# Nanobody mutations against a Dyella Sel1 repeat protein

Target, a Sel1 repeat family protein from Dyella: MKRPKSSVPPTLRATMARCFLEASCYLEELGAMEEAISLLRRAASMGSVEAQVNLGVAFSYGMGVDQDEGISRQWLKRAAQAGSSQGAHNLALSYLEHDDPRWAIYWFKRADALGDEDARAYLDALEGVRG

Starting nanobody, numbered sequentially: QVQLAESGGGLVQAGGSLRLSCAASGRSFSRGFMGWFRQAPGKERDFVAGISRNGDGTYYADSVKGRFTITRDNYKNTLYLQMDSLKPEDTAVYYCKGGGLFIGGDGNNYVWGQGTLVTVSS

Structure prediction before any mutation:
Amino acid sequence: MKRPKSSVPPTLRATMARCFLEASCYLEELGAMEEAISLLRRAASMGSVEAQVNLGVAFSYGMGVDQDEGISRQWLKRAAQAGSSQGAHNLALSYLEHDDPRWAIYWFKRADALGDEDARAYLDALEGVRG
Amino acid sequence: QVQLAESGGGLVQAGGSLRLSCAASGRSFSRGFMGWFRQAPGKERDFVAGISRNGDGTYYADSVKGRFTITRDNYKNTLYLQMDSLKPEDTAVYYCKGGGLFIGGDGNNYVWGQGTLVTVSS
């Protein structure tokens, strides 16, 4: 086999993902939201978990995209499954915002397990409210 | 870009009341779920109360239910916490929290205020 599959080496892919993520934040500051979303999609395809969380946030609030909570939750769940405590935390907030406290509790427990230091505070309040 | 500023803290006797405010800087305001948290010396930050974007859903820690009321005014870009029947164990620095921000690197996609001290004397 003379030539391997065309692929970006893992360390370069991580560097590119970080660059796309940072550029998306800069474009957001300039108000170029559609362009920021394009770079977030690139960063996410390169493995940026932060970009997955940011796409979730963007869809929750219609930032450079049409608002869609279902799409938001898909991105946040992918981030959580990739080990993001922020993905799990934001997914829990999405369920809480839409009056689904049982699913909010589930995802706050996942966020806590992933190292989210704020999740316990929410869990104490929610589990007491259900009583 | 978004900055949150709490006010209304102070010294009050047990049984008294305080009203905390959290104002966003300029014309900015959090787009999502907002909340009040508190931290007593030597303890972790605890959730106190939260409110949905539209104000329709409110959530309270058991320790403050029936005594505290969270509200928001999206026109004035302000979050409020009315604290009645205050107890010495309510003594803490109170923080407001807003979301709906992008994260870059290790940052969070939410913002905290700097805090306002509430001291309840017995």
């Amino acid at each position: 086999m003379k030539r391997p599959k065309s692929s970006v080496p893992p360390t370069l892919r991580a560097t590119m993902a970080r660059c796309f993520l940072e550029a998306s934040c800069y474009l957001e500051e300039l108000g170029a939201m559609e362009e920021a979303i394009s770079l977030l999609r690139r960063a996410a395809s390169m493995g940026s978990v932060e970009a997955q969380v940011n796409l979730g946030v963007a869809f929750s609030y219609g930032m450079g995209v049409d608002q869609d909570e279902g799409i938001s939750r898909q991105w946040l769940k992918r981030a959580a499954q990739a080990g993001s405590s922020q993905g799990a935390h934001n997914l829990a907030l999405s369920y809480l915002e839409h009056d689904d406290p049982r699913w909010a509790i589930y995802w706050f427990k996942r966020a806590d397990a992933l190292g989210d230091e704020d999740a316990r505070a929410y869990l104490d309040a929610l589990e007491g409210v259900r009583g | 870009q978004v900055q949150l500023a709490e006010s209304g803290g102070g010294l009050v006797q047990a049984g008294g009341s305080l009203r905390l405010s959290c104002a966003a800087s300029g014309r900015s305001f959090s787009r999502g779920f907002m909340g009040w948290f508190r931290q007593a010396p030597g303890k972790e930050r605890d959730f106190v109360a939260g409110i949905s974007r539209n104000g329709d859903g409110t959530y309270y820690a058991d320790s403050v239910k029936g005594r505290f009321t969270i509200t928001r005014d999206n026109y004035k870009n302000t979050l409020y916490l009315q604290m009645d029947s205050l107890k010495p164990e309510d003594t803490a620095v109170y923080y407001c929290k807003g979301g709906g921000l992008f994260i870059g690197g290790d940052g969070n996609n939410y913002v905290w205020g700097q805090g306002t001290l509430v001291t309840v004397s017995s």

All structures and effects here are computed predictions and may not match real binding.

## Gly104Lys

In the binder's CDR3, Gly104 only grazes the target's Leu21, Glu22 and Cys25. What does lysine do here?

Prediction: The mutation is expected to help, and this variant becomes the baseline. Lys104 rests against Cys25 and forms a salt bridge with the target's Glu29, probably using a surface that glycine cannot reach.

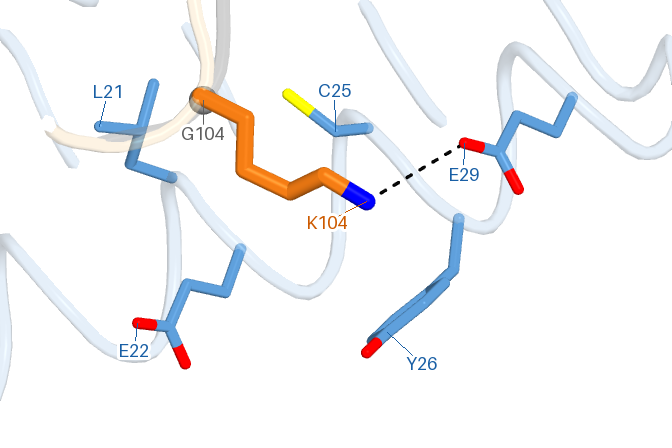
Gly104Lys near Cys25 and Glu29, with the old side chain gray, the new one orange and target residues blue. Only one of the repeated predictions is pictured each time, with dashes for its possible hydrogen bonds; some don't hold up in repeat predictions, and the text doesn't count them.

## Lys104Leu

Can leucine replace the lysine that meets the target's Cys25 and Glu29?

Prediction: The modelled interaction is about as strong, and Lys104 stays. Leucine packs against the target's Leu21 and Glu22 instead, while the binder's Gly105 backbone gains a hydrogen bond to Glu50. These contacts may offset the lost salt bridge, so charge seems optional here.

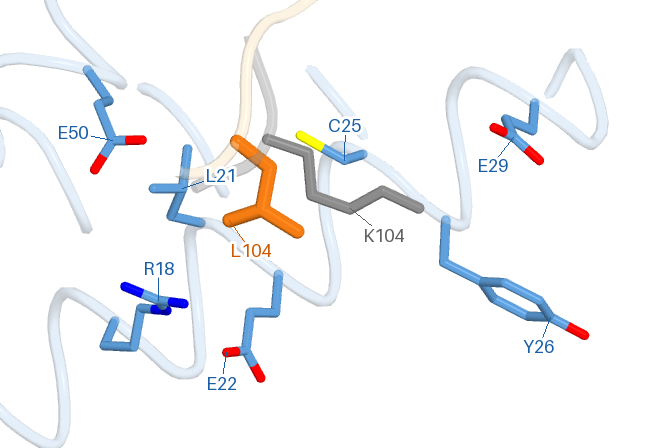
Lys104Leu with the target's Leu21, Glu22, Cys25 and Glu29.

## Tyr110Lys

Tyr110 in CDR3 hydrogen-bonds to the target's Asp118. How does a positive charge fare there?

Prediction: Binding is predicted to weaken, so the baseline stands. Lys110 pairs with the target's Asp116 and the binder's Lys97 with Asp118, but the binder's Arg53 loses its links to Ser60 and Glu69. New salt bridges apparently cannot make up for the missing ring and losses elsewhere.

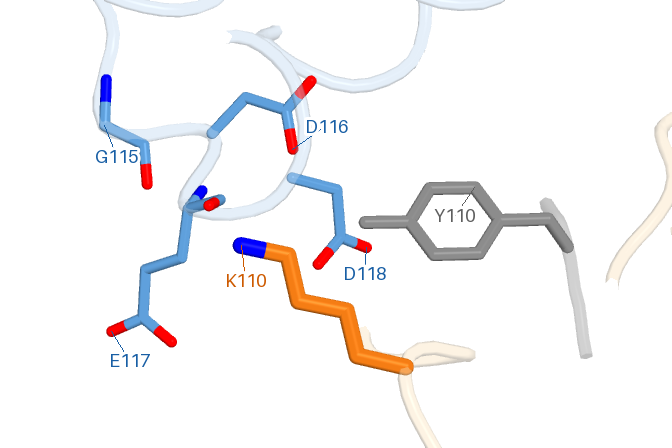
Tyr110Lys near the target's Asp116 and Asp118, with the old binder overlaid on the new pose.

## Ser52Thr

Ser52 in CDR2 lies against the target's Glu97. Does an added methyl group matter?

Prediction: This variant is expected to be a stronger binder and becomes the baseline. Thr52 touches the same residue, while the binder's Phe33 loses contact with it. The contacts do not explain the gain.

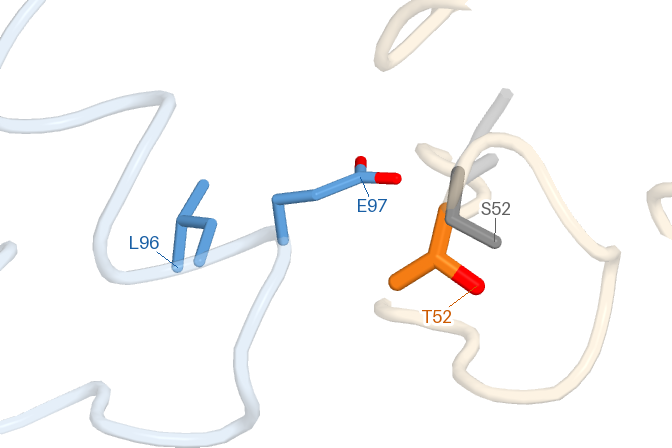
Ser52Thr beside the target's Leu96 and Glu97.

## Leu101Thr and Tyr110Pro

In CDR3, Leu101 brushes the target's Asn54 and Val57, while Tyr110 packs against His89 and bonds to Asp118. What happens when both change?

Prediction: The pair is expected to hurt and is dropped. Thr101 remains marginal, and Pro110 makes no lasting contact. The binder's Lys97 trades hydrogen bonds to His89 and Tyr122 for a salt bridge with Asp118. Losing the ring is a plausible cause, though neither mutation is tested alone.

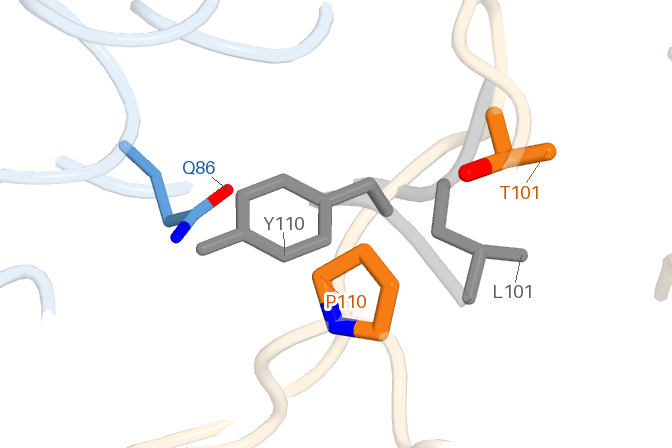
Leu101Thr and Tyr110Pro with the target's Gln86, the old binder overlaid on the new pose.

## Thr52Asn

Thr52 contacts the target's Glu97. How does an amide compare?

Prediction: No clear change in binding is expected, and Thr52 remains. Asn52 keeps the contact and adds a hydrogen bond to the Glu97 backbone. An extra bond need not pay, perhaps because polar groups must give up water to form it.

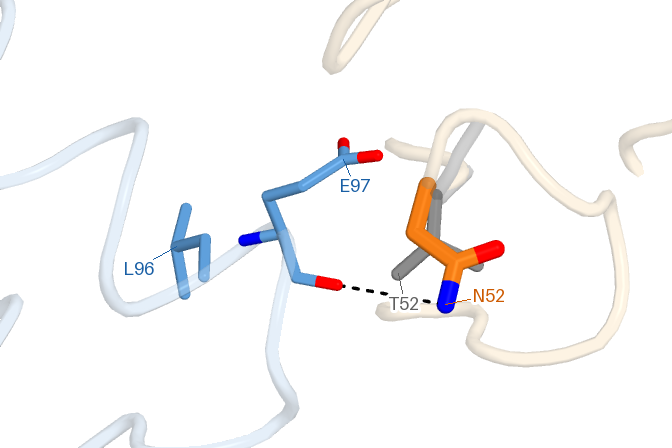
Thr52Asn next to the target's Leu96 and Glu97.

## Gly105Lys and Tyr110Phe

Gly105 in CDR3 skims the target's Leu21 and Glu50, and Tyr110 meets His89 and Asp118. What follows from changing them together?

Prediction: The modelled interaction gets stronger, and both mutations enter the baseline. Lys105 only grazes the target's Glu22. Phe110 gives up the Asp118 hydrogen bond and packs against His89, Asn90 and Leu93, while the binder's Lys97 forms a salt bridge with Asp118. Better ring packing may contribute, but the two effects cannot be separated.

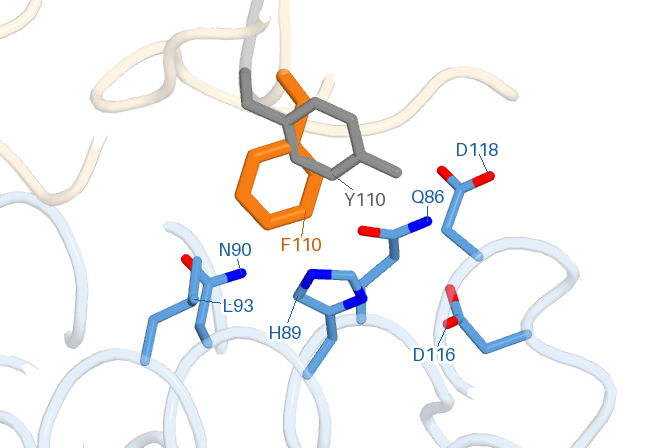
Tyr110Phe among the target's His89, Asn90, Leu93 and Asp118.

## Ile103Val

Ile103 in CDR3 packs against the target's Glu50, Val53 and Gln86, and its backbone hydrogen-bonds to Asn54. What about a shorter side chain?

Prediction: Expected binding is much the same, so Ile103 stays. Valine no longer reaches Gln86 but keeps the position's other contacts, suggesting that this reach is dispensable.

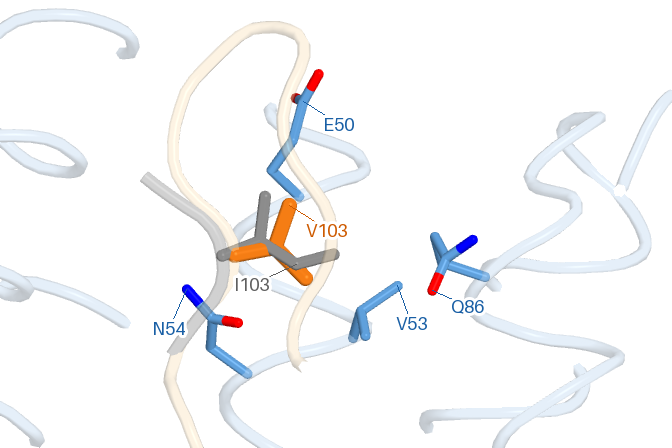
Ile103Val with the target's Glu50, Val53, Asn54 and Gln86.

## Phe110His

Phe110 sits against the target's His89, Asn90 and Leu93. How does a smaller, polar ring compare?

Prediction: The mutation is expected to neither help nor hurt, and the baseline keeps Phe110. Histidine touches only His89, while the binder's Trp112 gains contact with Asp118. A ring against His89 may be sufficient.

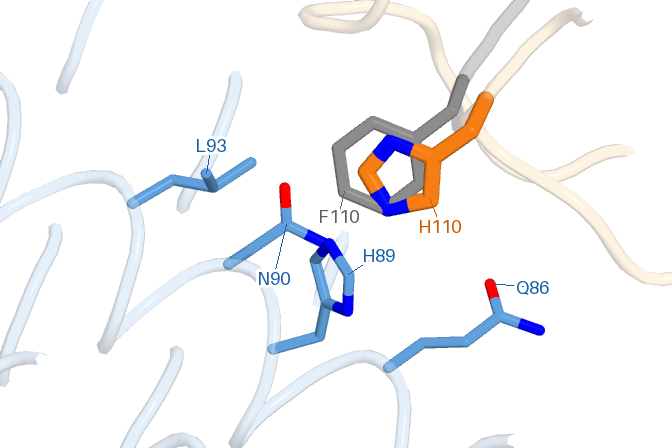
Phe110His near the target's His89, Asn90 and Leu93.

## Phe33Ser

Phe33 in CDR1 covers the target's Leu93, Leu96 and Glu97, with a backbone hydrogen bond to Glu97. What does serine do here?

Prediction: A weaker binder is expected, so Phe33 stays. Ser33 hydrogen-bonds to Glu97 but leaves both leucines, and the binder's Arg53, Tyr59 and Gly100 lose hydrogen bonds. The ring probably buries this hydrophobic patch and steadies the surrounding contacts.

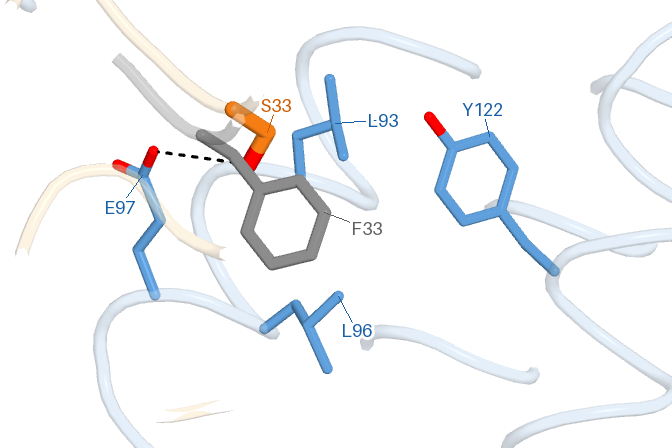
Phe33Ser facing the target's Leu93, Leu96 and Glu97.

## Thr52Ser and Phe110Tyr

Thr52 touches the target's Glu97, and Phe110 touches His89, Asn90 and Leu93. What if both return to their starting residues?

Prediction: Binding is predicted to weaken sharply, and the baseline is unchanged. Ser52 still meets Glu97, while Tyr110 exchanges its packing for the Asp118 hydrogen bond. The binder's Gly100 also loses its backbone bond to Tyr61. This fits the earlier gains at these positions, without showing which reversal costs more.

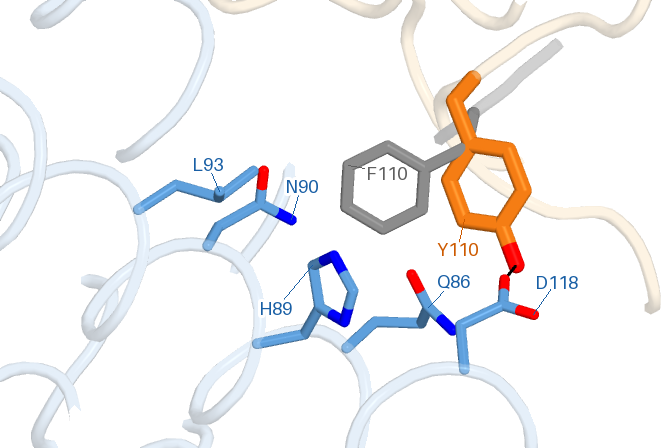
Phe110Tyr with the target's His89, Asn90, Leu93 and Asp118.

## Phe33Trp

How does a larger ring fare where Phe33 meets the target's Leu93, Leu96 and Glu97?

Prediction: The modelled interaction gets weaker, and Phe33 is kept. Tryptophan still covers both leucines but loses the packing and backbone bond with Glu97. Since serine also does worse, the site seems to suit phenylalanine's size and shape.

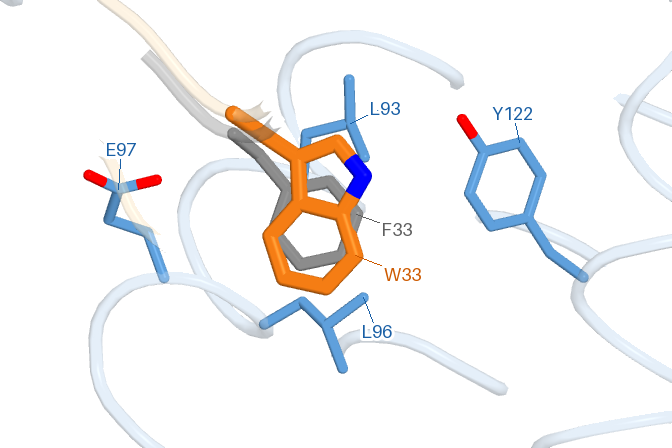
Phe33Trp against the target's Leu93, Leu96 and Glu97.

## Ile103Leu

Ile103 contacts the target's Glu50, Val53, Asn54 and Gln86. Does its branching matter?

Prediction: Predicted binding holds about level, leaving Ile103 in place. Leucine keeps all these contacts. Together with valine, it suggests that the site accepts aliphatic side chains of varied shape.

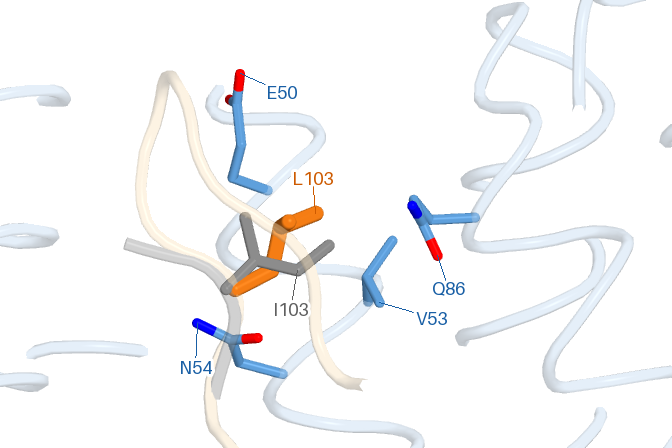
Ile103Leu among the target's Glu50, Val53, Asn54 and Gln86.

## Tyr59Gln

Tyr59 in CDR2 packs against the target's Leu96 and Leu126 and hydrogen-bonds to the Leu96 backbone. What does glutamine offer?

Prediction: This mutation is expected to hurt and is not kept. Gln59 retains only Leu126, and the binder's Arg53 and Gly100 lose hydrogen bonds to Ser60 and Tyr61. Tyrosine probably suits the site because its ring covers leucines while its hydroxyl reaches the backbone.

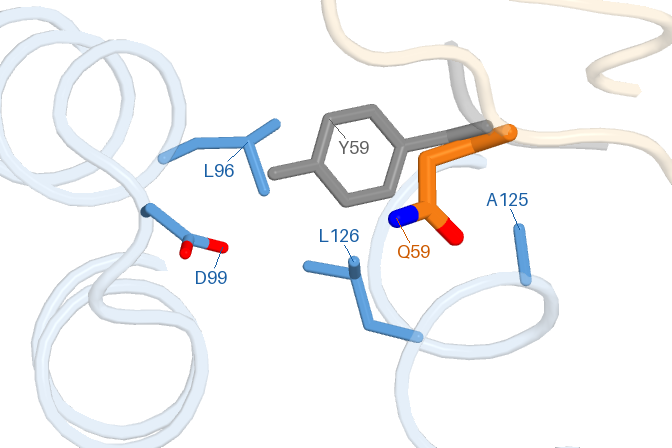
Tyr59Gln near the target's Leu96 and Leu126.

## Arg31Gly

Arg31 in CDR1 makes only glancing contact with the target's Tyr61. What happens without its side chain?

Prediction: The mutation is predicted to strengthen binding and joins the baseline. Gly31 likewise just brushes Tyr61, and no contact is gained. The reason is unclear, though glycine may let the loop settle more easily.

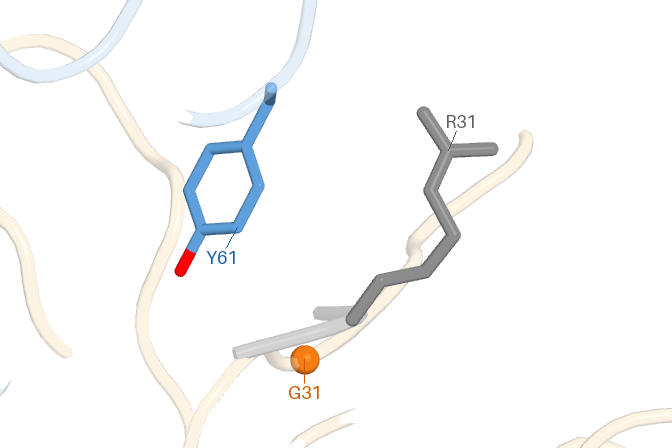
Arg31Gly beside the target's Tyr61.

## What this target wants

The best design carries Arg31Gly, Ser52Thr, Gly104Lys, Gly105Lys and Tyr110Phe. It is expected to be a much stronger binder than the starting nanobody, and its interface is modelled with confidence.

Final sequence: QVQLAESGGGLVQAGGSLRLSCAASGRSFSGGFMGWFRQAPGKERDFVAGITRNGDGTYYADSVKGRFTITRDNYKNTLYLQMDSLKPEDTAVYYCKGGGLFIKKDGNNFVWGQGTLVTVSS

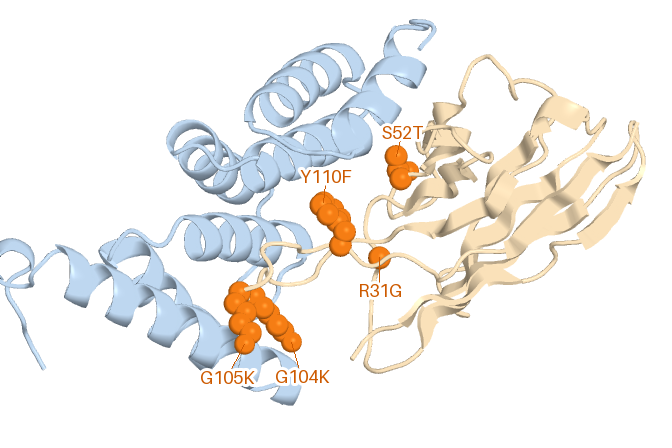
The final complex, with the target pale blue, the binder pale orange and side chains that differ from the start as orange spheres.

The predictions favor aromatic rings on the target's helical surface: the binder's Phe33 against Leu93 and Leu96, Tyr59 against Leu96 and Leu126, and phenylalanine or histidine at 110 against His89. They also favor threonine or asparagine at binder position 52, an aliphatic residue at 103, lysine or leucine at 104, and glycine over arginine at 31. The contribution of Lys105 remains unresolved.

Several untested binder residues also carry the modelled interface. Phe102 lies among the target's Met33, Leu40, Val57 and Met63, and framework residues Phe37 and Phe47 cover Ala121 and Tyr122. Arg53 bonds to the target's Ser60 and Glu97, Lys97 to His89 and Tyr122, and Asn109 to Asn90.

The predictions argue against serine or tryptophan at 33, glutamine at 59, lysine at 110, and restoring Ser52 and Tyr110 together. More generally, they disfavor giving up a well-packed ring for a new hydrogen bond or salt bridge.